The target is a response regulator from Pedobacter.

Target sequence: MRKKVHVVEDDEDIRFIIEFTLQDAGYDVSVSASAYDFKKHMVHHHPDLILMDIRLPDGDGLQLCKNLKEGSGTEEVPVILMSAHFPQHEMIDQYFANDFLSKPFELKTLLKRIEDHI

Starting antibody Fv: VH: QVQLLESGGGLVQPGRSLRLSCAASGFTLSDNSMHWVRQPPGKGLEWVSGSFFNGRRIVYADSVKGRFTISRDSAKNSLHLQMNSLRVEDTALYYCAKVDNEVLGDDSISFNLDIWGQGTMVTVSS VL: AIRMTQSPSSLSASVGDRVTITCRASQSSTPTVNWYQQKPGKAPNLLIYATSKRASGVPSRFSGSGSGTDFTLTISSLQPEDFATYYCQQNLGLTMTFGGGTKVEIK

Here is the predicted structure of the unmutated complex.
């Protein structure tokens, strides 16, 4: 069975590029465009890795990551965060993200990091 | 070695059609995003069309939308551009090119084109 | 649609000179630019991607910088083989736009 990656990204073109890049790499991919849609997805689905933008139209990816890591049944799911502006290193550690990617980055780098954590 | 070779250009009258071909060697075309870029004589580069993920997403410049169709032939490892209803302003050297990297920025995507063919000339004149 | 304005449209310089080419985007939402070099009668070659990263095999005298809407290609010490036309390029979503080009001539 293919590994499942869930992508949280509000920009339609970026979401499309990531989704099909990961599908072509052999992953089963699902997407959310908002914090609300992400929370709904996680009620019924358990991905093997979550890729999430910190800046979302209706939420904060740092806080979503913290909630996952403090939650029952989701704390072991690897989370990779993406952002153009990262807080200080200590704040990222407080949210227990497994990795982070500072924009801009190449999609090849994203694929490597997903392979490393999944 | 990685190469792209365009063909199918020529002299045609306005309103007529041409089909350009781009043969790829040294890599599998279906694994790559592929683009057509044109250059009118003595002028700069102009993007024409792009095919992403073996044609699962196709985009066109506004100037050619509805008239041009990009496609792929996996058996021949080739990219094609069907050009209908040609106009004088379509006169250009037509390149095919391969994307090397996609780079994600904050609210943007960047595609760089690392491998280009030599181009095939299309002249639209009455 | 994004518009890219390059300046100057042409310049003449001597071997060893520092050359600066600028590219201005009509929208600030596109934070990166690619640069290409095209010699007469040849296809373009990728020089710089992601604003500041050199493509494979590109000499260190080529550098890129910029942010927002303003981007710069710099040749720190112009060489005879650098006689060419240079193009900036950006994307808006899945579409591309090239700048008008800058022709660099050696005195």
């Amino acid at each position: 069975m293919r590994k499942k990656v869930h992508v949280v990204e509000d920009d339609e073109d970026i979401r499309f590029i990531i989704e099909f890049t990961l599908q072509d790499a052999g992953y089963d991919v699902s997407v959310s465009a908002s914090a609300y849609d992400f929370k709904k997805h996680m009620v019924h689905h358990h991905p093997d890795l979550i890729l999430m933008d910190i800046r979302l139209p209706d939420g904060d990816g740092l806080q979503l990551c913290k909630n996952l890591k403090e939650g029952s049944g989701t704390e072991e799911v690897p989370v990779i965060l993406m952002s153009a502006h990262f807080p200080q290193h200590e704040m990222i550690d407080q949210y227990f993200a497994n990795d982070f990617l500072s924009k801009p980055f190449e999609l090849k780098t994203l694929l490597k990091r997903i392979e490393d954590h999944i | 070695q990685v190469q792209l070779l365009e063909s199918g250009g020529g002299l045609v009258q306005p309103g007529r059609s041409l089909r350009l071909s781009c043969a790829a060697s040294g890599f599998t075309l279906s694994d790559n995003s592929m683009h057509w870029v044109r250059q009118p004589p003595g002028k700069g580069l102009e993007w024409v069309s792009g095919s992403f993920f073996n044609g699962r997403r196709i985009v066109y410049a506004d100037s050619v939308k509805g008239r041009f169709t990009i496609s792929r032939d996996s058996a021949k490892n080739s990219l094609h551009l069907q050009m209908n209803s040609l106009r004088v302003e379509d006169t250009a050297l037509y390149y095919c090119a391969k994307v090397d990297n996609e780079v994600l920025g904050d609210d943007s995507i960047s595609f760089n084109l690392d491998i280009w063919g030599q181009g095939t000339m299309v002249t639209v004149s009455s | 649609a994004i518009r890219m304005t390059q300046s100057p449209s042409s310049l003449s310089a001597s071997v060893g000179d520092r050359v600066t080419i600028t590219c201005r985007a009509s929208q600030s939402s596109t934070p990166t630019v690619n640069w290409y070099q095209q010699k007469p009668g040849k296809a373009p070659n990728l020089l710089i991607y992601a604003t500041s990263k050199r493509a494979s095999g590109v000499p260190s005298r080529f550098s890129g910088s910029g942010s927002g809407t303003d981007f710069t290609l710099t040749i720190s010490s112009l060489q005879p083989e650098d006689f060419a036309t240079y193009y900036c390029q950006q994307n808006l979503g899945l579409t591309m736009t090239f700048g008008g080009g800058t022709k660099v001539e050696i005195k």

All structures and binding effects described here are computed, not measured.

## Round 1: H:D107Y

The first change is H:D107Y, in CDR-H3 (H: and L: mark the binder's heavy and light chains, target residues have no prefix, and each chain is numbered sequentially). H:Asp107 forms a salt bridge with Arg55 but also sits near the like-charged Asp11. Relative to the starting design, our parent sequence, predicted binding deteriorates.

The tyrosine only grazes Asp11, Ile14 and Arg55, and H:Ile109 loses contact with Asp13. The salt bridge is probably worth more than any relief from repulsion, and the aspartate stays.

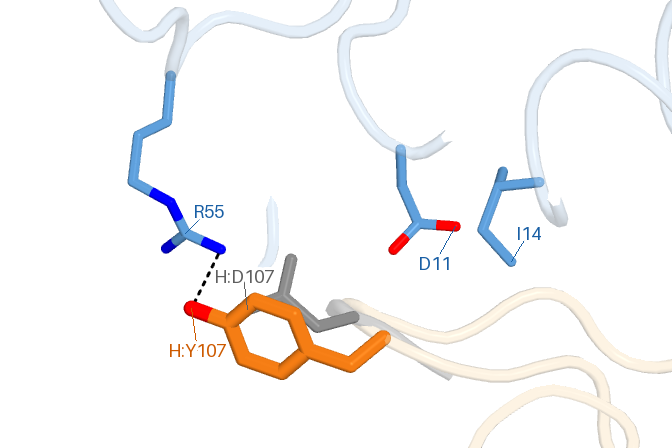
H:D107Y near Asp11, Ile14 and Arg55, with the old side chain in gray, the new one in orange and target residues in blue. In every panel, a dashed line is a polar contact in that particular model; some don't hold up in repeat predictions, and the text doesn't count them.

## Round 2: L:Y49R

The framework residue L:Tyr49 lies against Glu106 and hydrogen-bonds to it. Relative to the parent sequence, L:Y49R is expected to bind worse.

Arginine makes a salt bridge with Glu106, which also gains contact with H:Asn101. A flexible charge pair, costly to desolvate, may be a poor exchange for a rigid ring that both covers the glutamate and bonds to it. The tyrosine is kept.

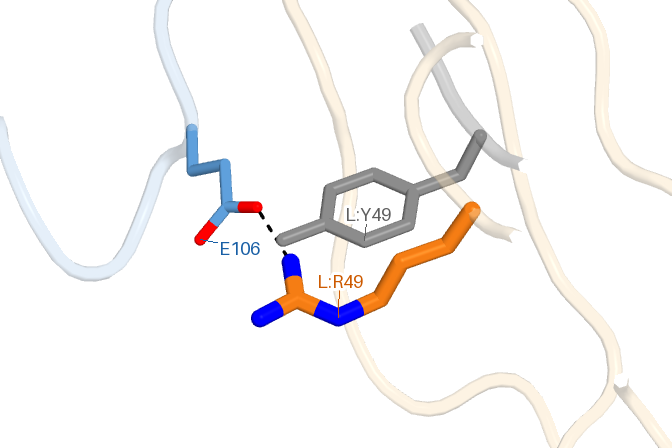
L:Y49R beside the target's Glu106.

## Round 3: H:I109W

The change H:I109W replaces a CDR-H3 isoleucine nestled against Asp13, Ile14 and Ile17. The predicted outcome is a steep decline in binding.

Tryptophan retains only Ile17, while H:Phe111 loses Ile17 and L:Leu94 loses both Asp13 and Ile17. A new backbone hydrogen bond between H:Asp100 and Lys108 does not compensate. The indole seems too bulky to share this helical surface with its neighbours, and it is dropped.

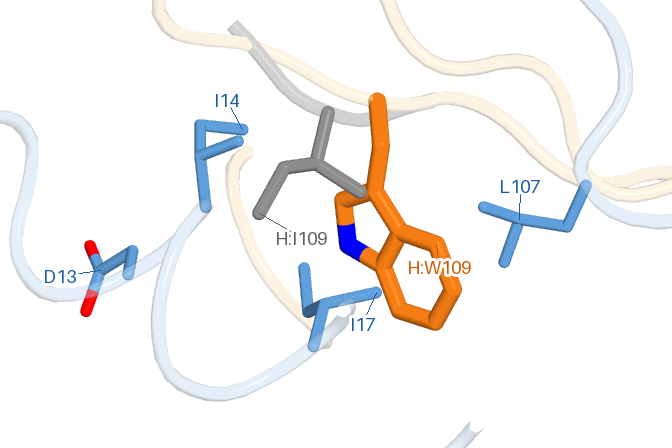
H:I109W with the target's Asp13, Ile14, Ile17 and Leu107.

## Round 4: H:D100S

H:Asp100, early in CDR-H3, forms a salt bridge with Lys108. In the model, H:D100S weakens the association with the target.

Serine finds no stable partner. The hydrogen bond from H:Asn101 to Lys108 also disappears, as does the contact between H:Ile109 and Asp13. The carboxylate likely helps position the lysine against the loop, and the parent sequence stands.

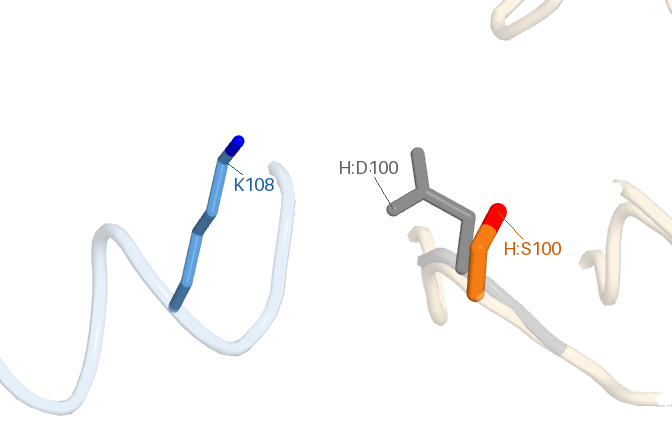
H:D100S beside the target's Lys108.

## Round 5: H:R57K/H:L104I

H:Arg57, in CDR-H2, rests on Phe16. H:Leu104, in CDR-H3, sits among Ile14, Ile18, Phe105 and Leu107, with a main-chain hydrogen bond to Phe105. In terms of predicted binding, H:R57K/H:L104I is a large improvement, and it becomes the parent sequence.

Lysine still meets Phe16, and isoleucine keeps the leucine's interactions except that with Ile18. Elsewhere, L:Leu94 loses Asp13. These contacts do not explain the gain, and neither change can be credited alone.

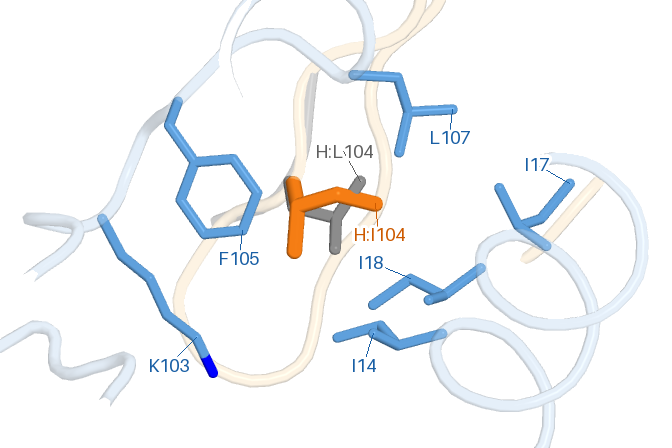
H:L104I among the target's Ile14, Ile17, Ile18, Lys103, Phe105 and Leu107.

## Round 6: H:F53V/H:D106H

H:Phe53, in CDR-H2, covers Phe16, Ile17 and Phe20, while H:Asp106, in CDR-H3, pairs with the charge of Arg55 and touches Ala84. With H:F53V/H:D106H, predicted binding persists essentially unchanged.

Valine reaches the same hydrophobic residues. Histidine keeps Ala84 and lies against Arg55, hydrogen-bonding to it. H:Arg56 gains Phe16, and H:Asn101 adds hydrogen bonds to Glu106 and the Lys108 backbone. Both positions appear tolerant, although opposing effects could be cancelling. Neither change is carried forward.

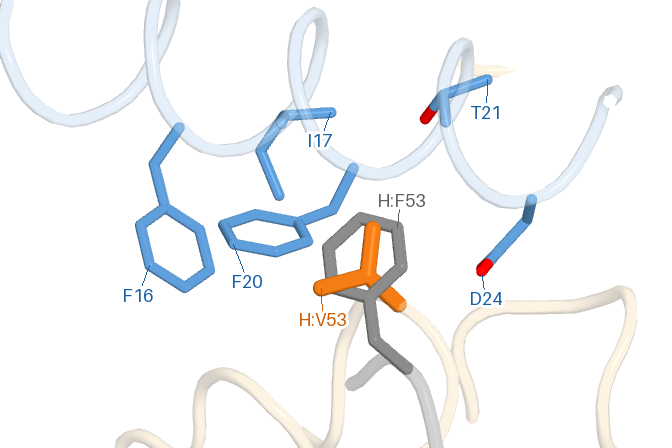
H:F53V facing the target's Phe16, Ile17, Phe20, Thr21 and Asp24.

## Round 7: H:E102I

H:Glu102, in CDR-H3, leans on Leu107, and their backbones share a hydrogen bond. Relative to the parent sequence, H:E102I is predicted to bind better.

Isoleucine preserves both interactions and also reaches Ile17. Meanwhile H:Ile109 gives up Ile17, and L:Lys53 loses a salt bridge to Glu106. A hydrocarbon side chain presumably suits the space between Ile17 and Leu107 better than a carboxylate does. The change joins the parent sequence.

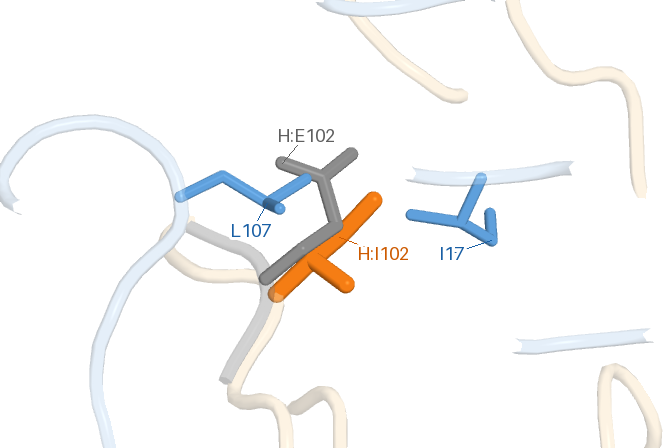
H:E102I with the target's Ile17 and Leu107.

## Round 8: H:F53I

The change H:F53I removes the ring that, in the current parent sequence, spans Phe16, Ile17, Phe20 and Thr21. The computed outcome for binding is no appreciable difference.

Isoleucine holds only Ile17 and Phe20. Together with the earlier valine, this suggests that hydrophobic contact is enough here and aromaticity is optional. Phenylalanine remains.

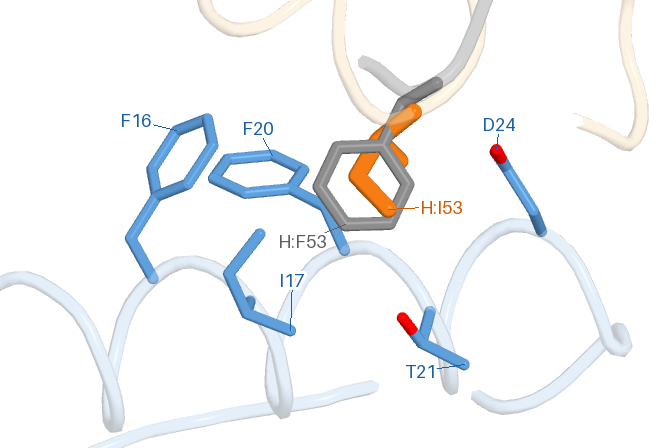
H:F53I facing the target's Phe16, Ile17, Phe20, Thr21 and Asp24.

## Round 9: H:R56W/H:S108F

H:Arg56, in CDR-H2, contacts Phe20 and forms a salt bridge with Asp24, while H:Ser108, in CDR-H3, just brushes Ile14. H:R56W/H:S108F strengthens the modelled association, and both changes enter the parent sequence.

Tryptophan lies across Asp13, Phe16 and Ile17, and phenylalanine meets Pro104. H:Lys57 trades Phe16 for a salt bridge with Asp13, and H:Ile109 regains Ile17. On the other hand, H:Phe53 loses Thr21 and H:Asp31 comes near the like-charged Asp24. Burying more nonpolar surface plausibly outweighs these costs, though the share of each ring is unresolved.

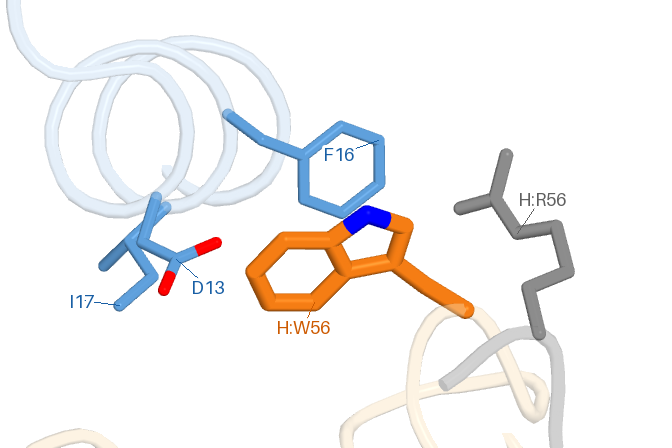
H:R56W near Asp13, Phe16 and Ile17, with the old binder superimposed on the new pose.

## Round 10: H:I104S/L:L94I

H:Ile104 fits against Ile14, Phe105 and Leu107, whereas L:Leu94, in CDR-L3, now only skims Asp13 and Ile17. For predicted binding, H:I104S/L:L94I is a long step backward from the parent sequence.

Serine keeps the contact and main-chain bond with Phe105 but loses Ile14 and Leu107. L:Ile94 touches Ile17. H:Trp56 gains Phe20, H:Lys57 swaps its Asp13 bridge for Phe16, and L:Tyr49 releases Glu106. Vacating the hydrophobic site around H:Ile104 is the likeliest cause, but the light-chain change may contribute. Both are discarded.

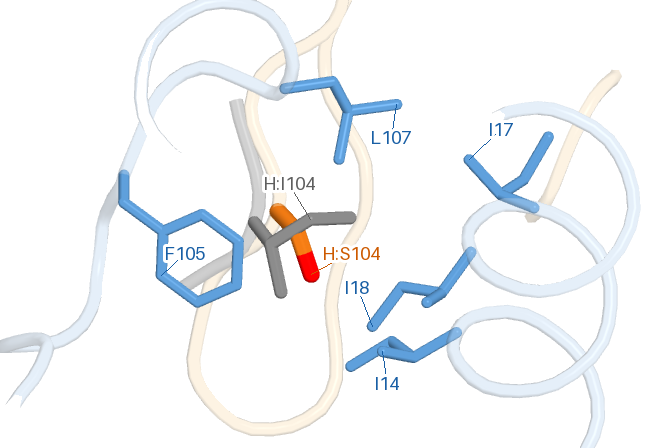
H:I104S among the target's Ile14, Ile17, Ile18, Phe105 and Leu107.

## Round 11: H:F52W

H:Phe52, in CDR-H2, has no persistent contact with the target at this stage. With H:F52W, computed binding stays about level.

The larger ring reaches Ile17, but other binder residues already cover that side chain, so there may be little left to bury. The parent sequence is retained.

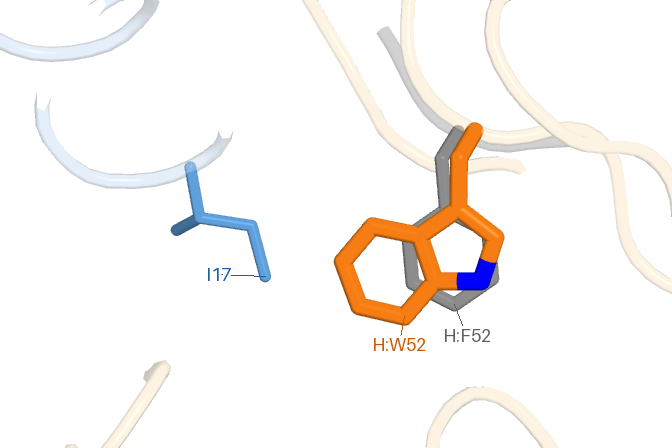
H:F52W beside the target's Ile17.

## Round 12: H:I109V/L:G93R

H:Ile109 contacts Asp13, Ile14 and Ile17, while L:Gly93, in CDR-L3, has no regular partner. H:I109V/L:G93R is expected to bind about as well as the parent sequence.

Valine keeps only Ile17, and H:Phe53 loses Phe16. The arginine lies along Asp13 and forms salt bridges with it and Asp11. New charge pairing may offset lost packing, or both effects may be small. Neither change is adopted.

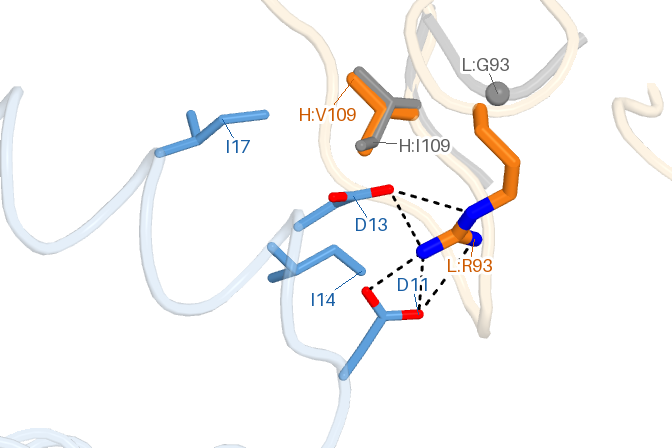
H:I109V/L:G93R with the target's Asp11, Asp13, Ile14 and Ile17.

## Round 13: H:I104L/H:F108R

The paired change H:I104L/H:F108R replaces the isoleucine next to Ile14, Phe105 and Leu107 and the phenylalanine on Pro104. The predicted outcome is no real shift in binding, so the parent sequence stays.

Leucine keeps those contacts and recovers Ile18, while arginine merely grazes Ile14. L:Pro31 takes up Pro104, H:Ile109 loses Asp13, L:Tyr49 loses Glu106, and H:Asp107 approaches the acidic Glu9 and Asp10. Barring compensation, either aliphatic isomer serves at H:104 and the ring at H:108 is dispensable. This cautions against attributing round 5 to isoleucine alone.

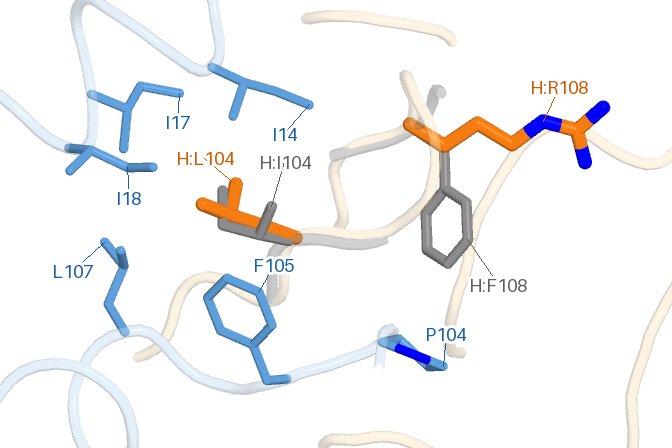
H:I104L/H:F108R with the target's Ile14, Ile17, Ile18, Pro104, Phe105 and Leu107.

## Round 14: H:G105F/H:F108Y

H:Gly105, in CDR-H3, makes only glancing contact with Ile14, Lys103 and Pro104, and H:Phe108 rests on Pro104. H:G105F/H:F108Y does not noticeably alter the modelled association.

H:Phe105 takes over Pro104, leaving H:Tyr108 just within reach of Ile14. H:Asp106 gains a salt bridge to Lys103 as L:Lys53 loses its own to Glu106; H:Phe111 meets Ile17, and H:Asp31 meets Asp24. One ring seems simply to stand in for another on the proline, and the pair is not kept.

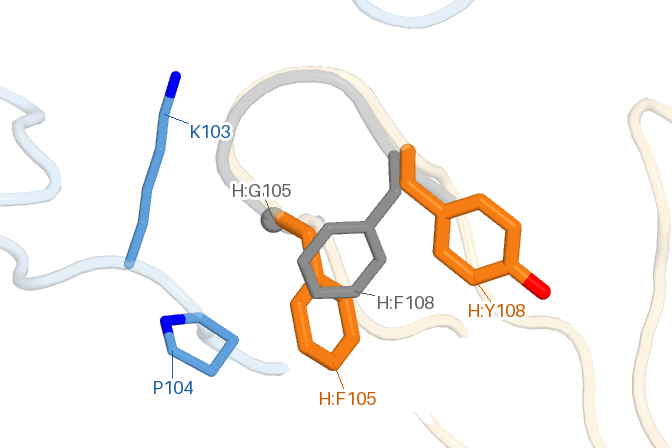
H:G105F/H:F108Y beside the target's Lys103 and Pro104.

## What the target favors

The best design is the parent sequence from round 9, H:R56W/H:R57K/H:E102I/H:L104I/H:S108F. It is predicted to bind far better than the start, with a confidently modelled interface.

Final sequence: VH: QVQLLESGGGLVQPGRSLRLSCAASGFTLSDNSMHWVRQPPGKGLEWVSGSFFNGWKIVYADSVKGRFTISRDSAKNSLHLQMNSLRVEDTALYYCAKVDNIVIGDDFISFNLDIWGQGTMVTVSS VL: AIRMTQSPSSLSASVGDRVTITCRASQSSTPTVNWYQQKPGKAPNLLIYATSKRASGVPSRFSGSGSGTDFTLTISSLQPEDFATYYCQQNLGLTMTFGGGTKVEIK

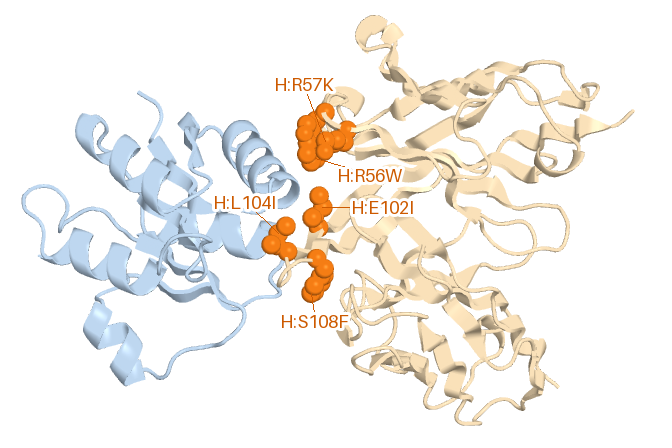
The final complex, with the target in pale blue, the binder in pale orange and side chains that differ from the start as orange spheres.

The predictions favor a hydrophobic CDR-H3 laid across Ile14, Ile17, Phe105 and Leu107, with main-chain hydrogen bonds to the last two. That means isoleucine rather than glutamate at H:102, isoleucine or leucine at H:104, and a compact aliphatic residue at H:109. CDR-H2 extends the cover over Phe16, Ile17 and Phe20, with hydrophobic residues of various sizes accepted at H:53. Tryptophan at H:56 is favored together with phenylalanine at H:108, though the latter looks replaceable.

Around this core, the predictions favor keeping H:Asp100 opposite Lys108, H:Asp107 opposite Arg55 and L:Tyr49 against Glu106. H:Lys57 and H:Asp106 add charge pairs with Asp13 and Arg55, respectively, although histidine appears acceptable at H:106.

The changes to avoid, by these predictions, are removing the acids at H:100 or H:107, trading L:Tyr49 for arginine, forcing tryptophan into H:109 and, probably, putting a small polar residue at H:104. An extra contact or salt bridge does not by itself guarantee better predicted binding.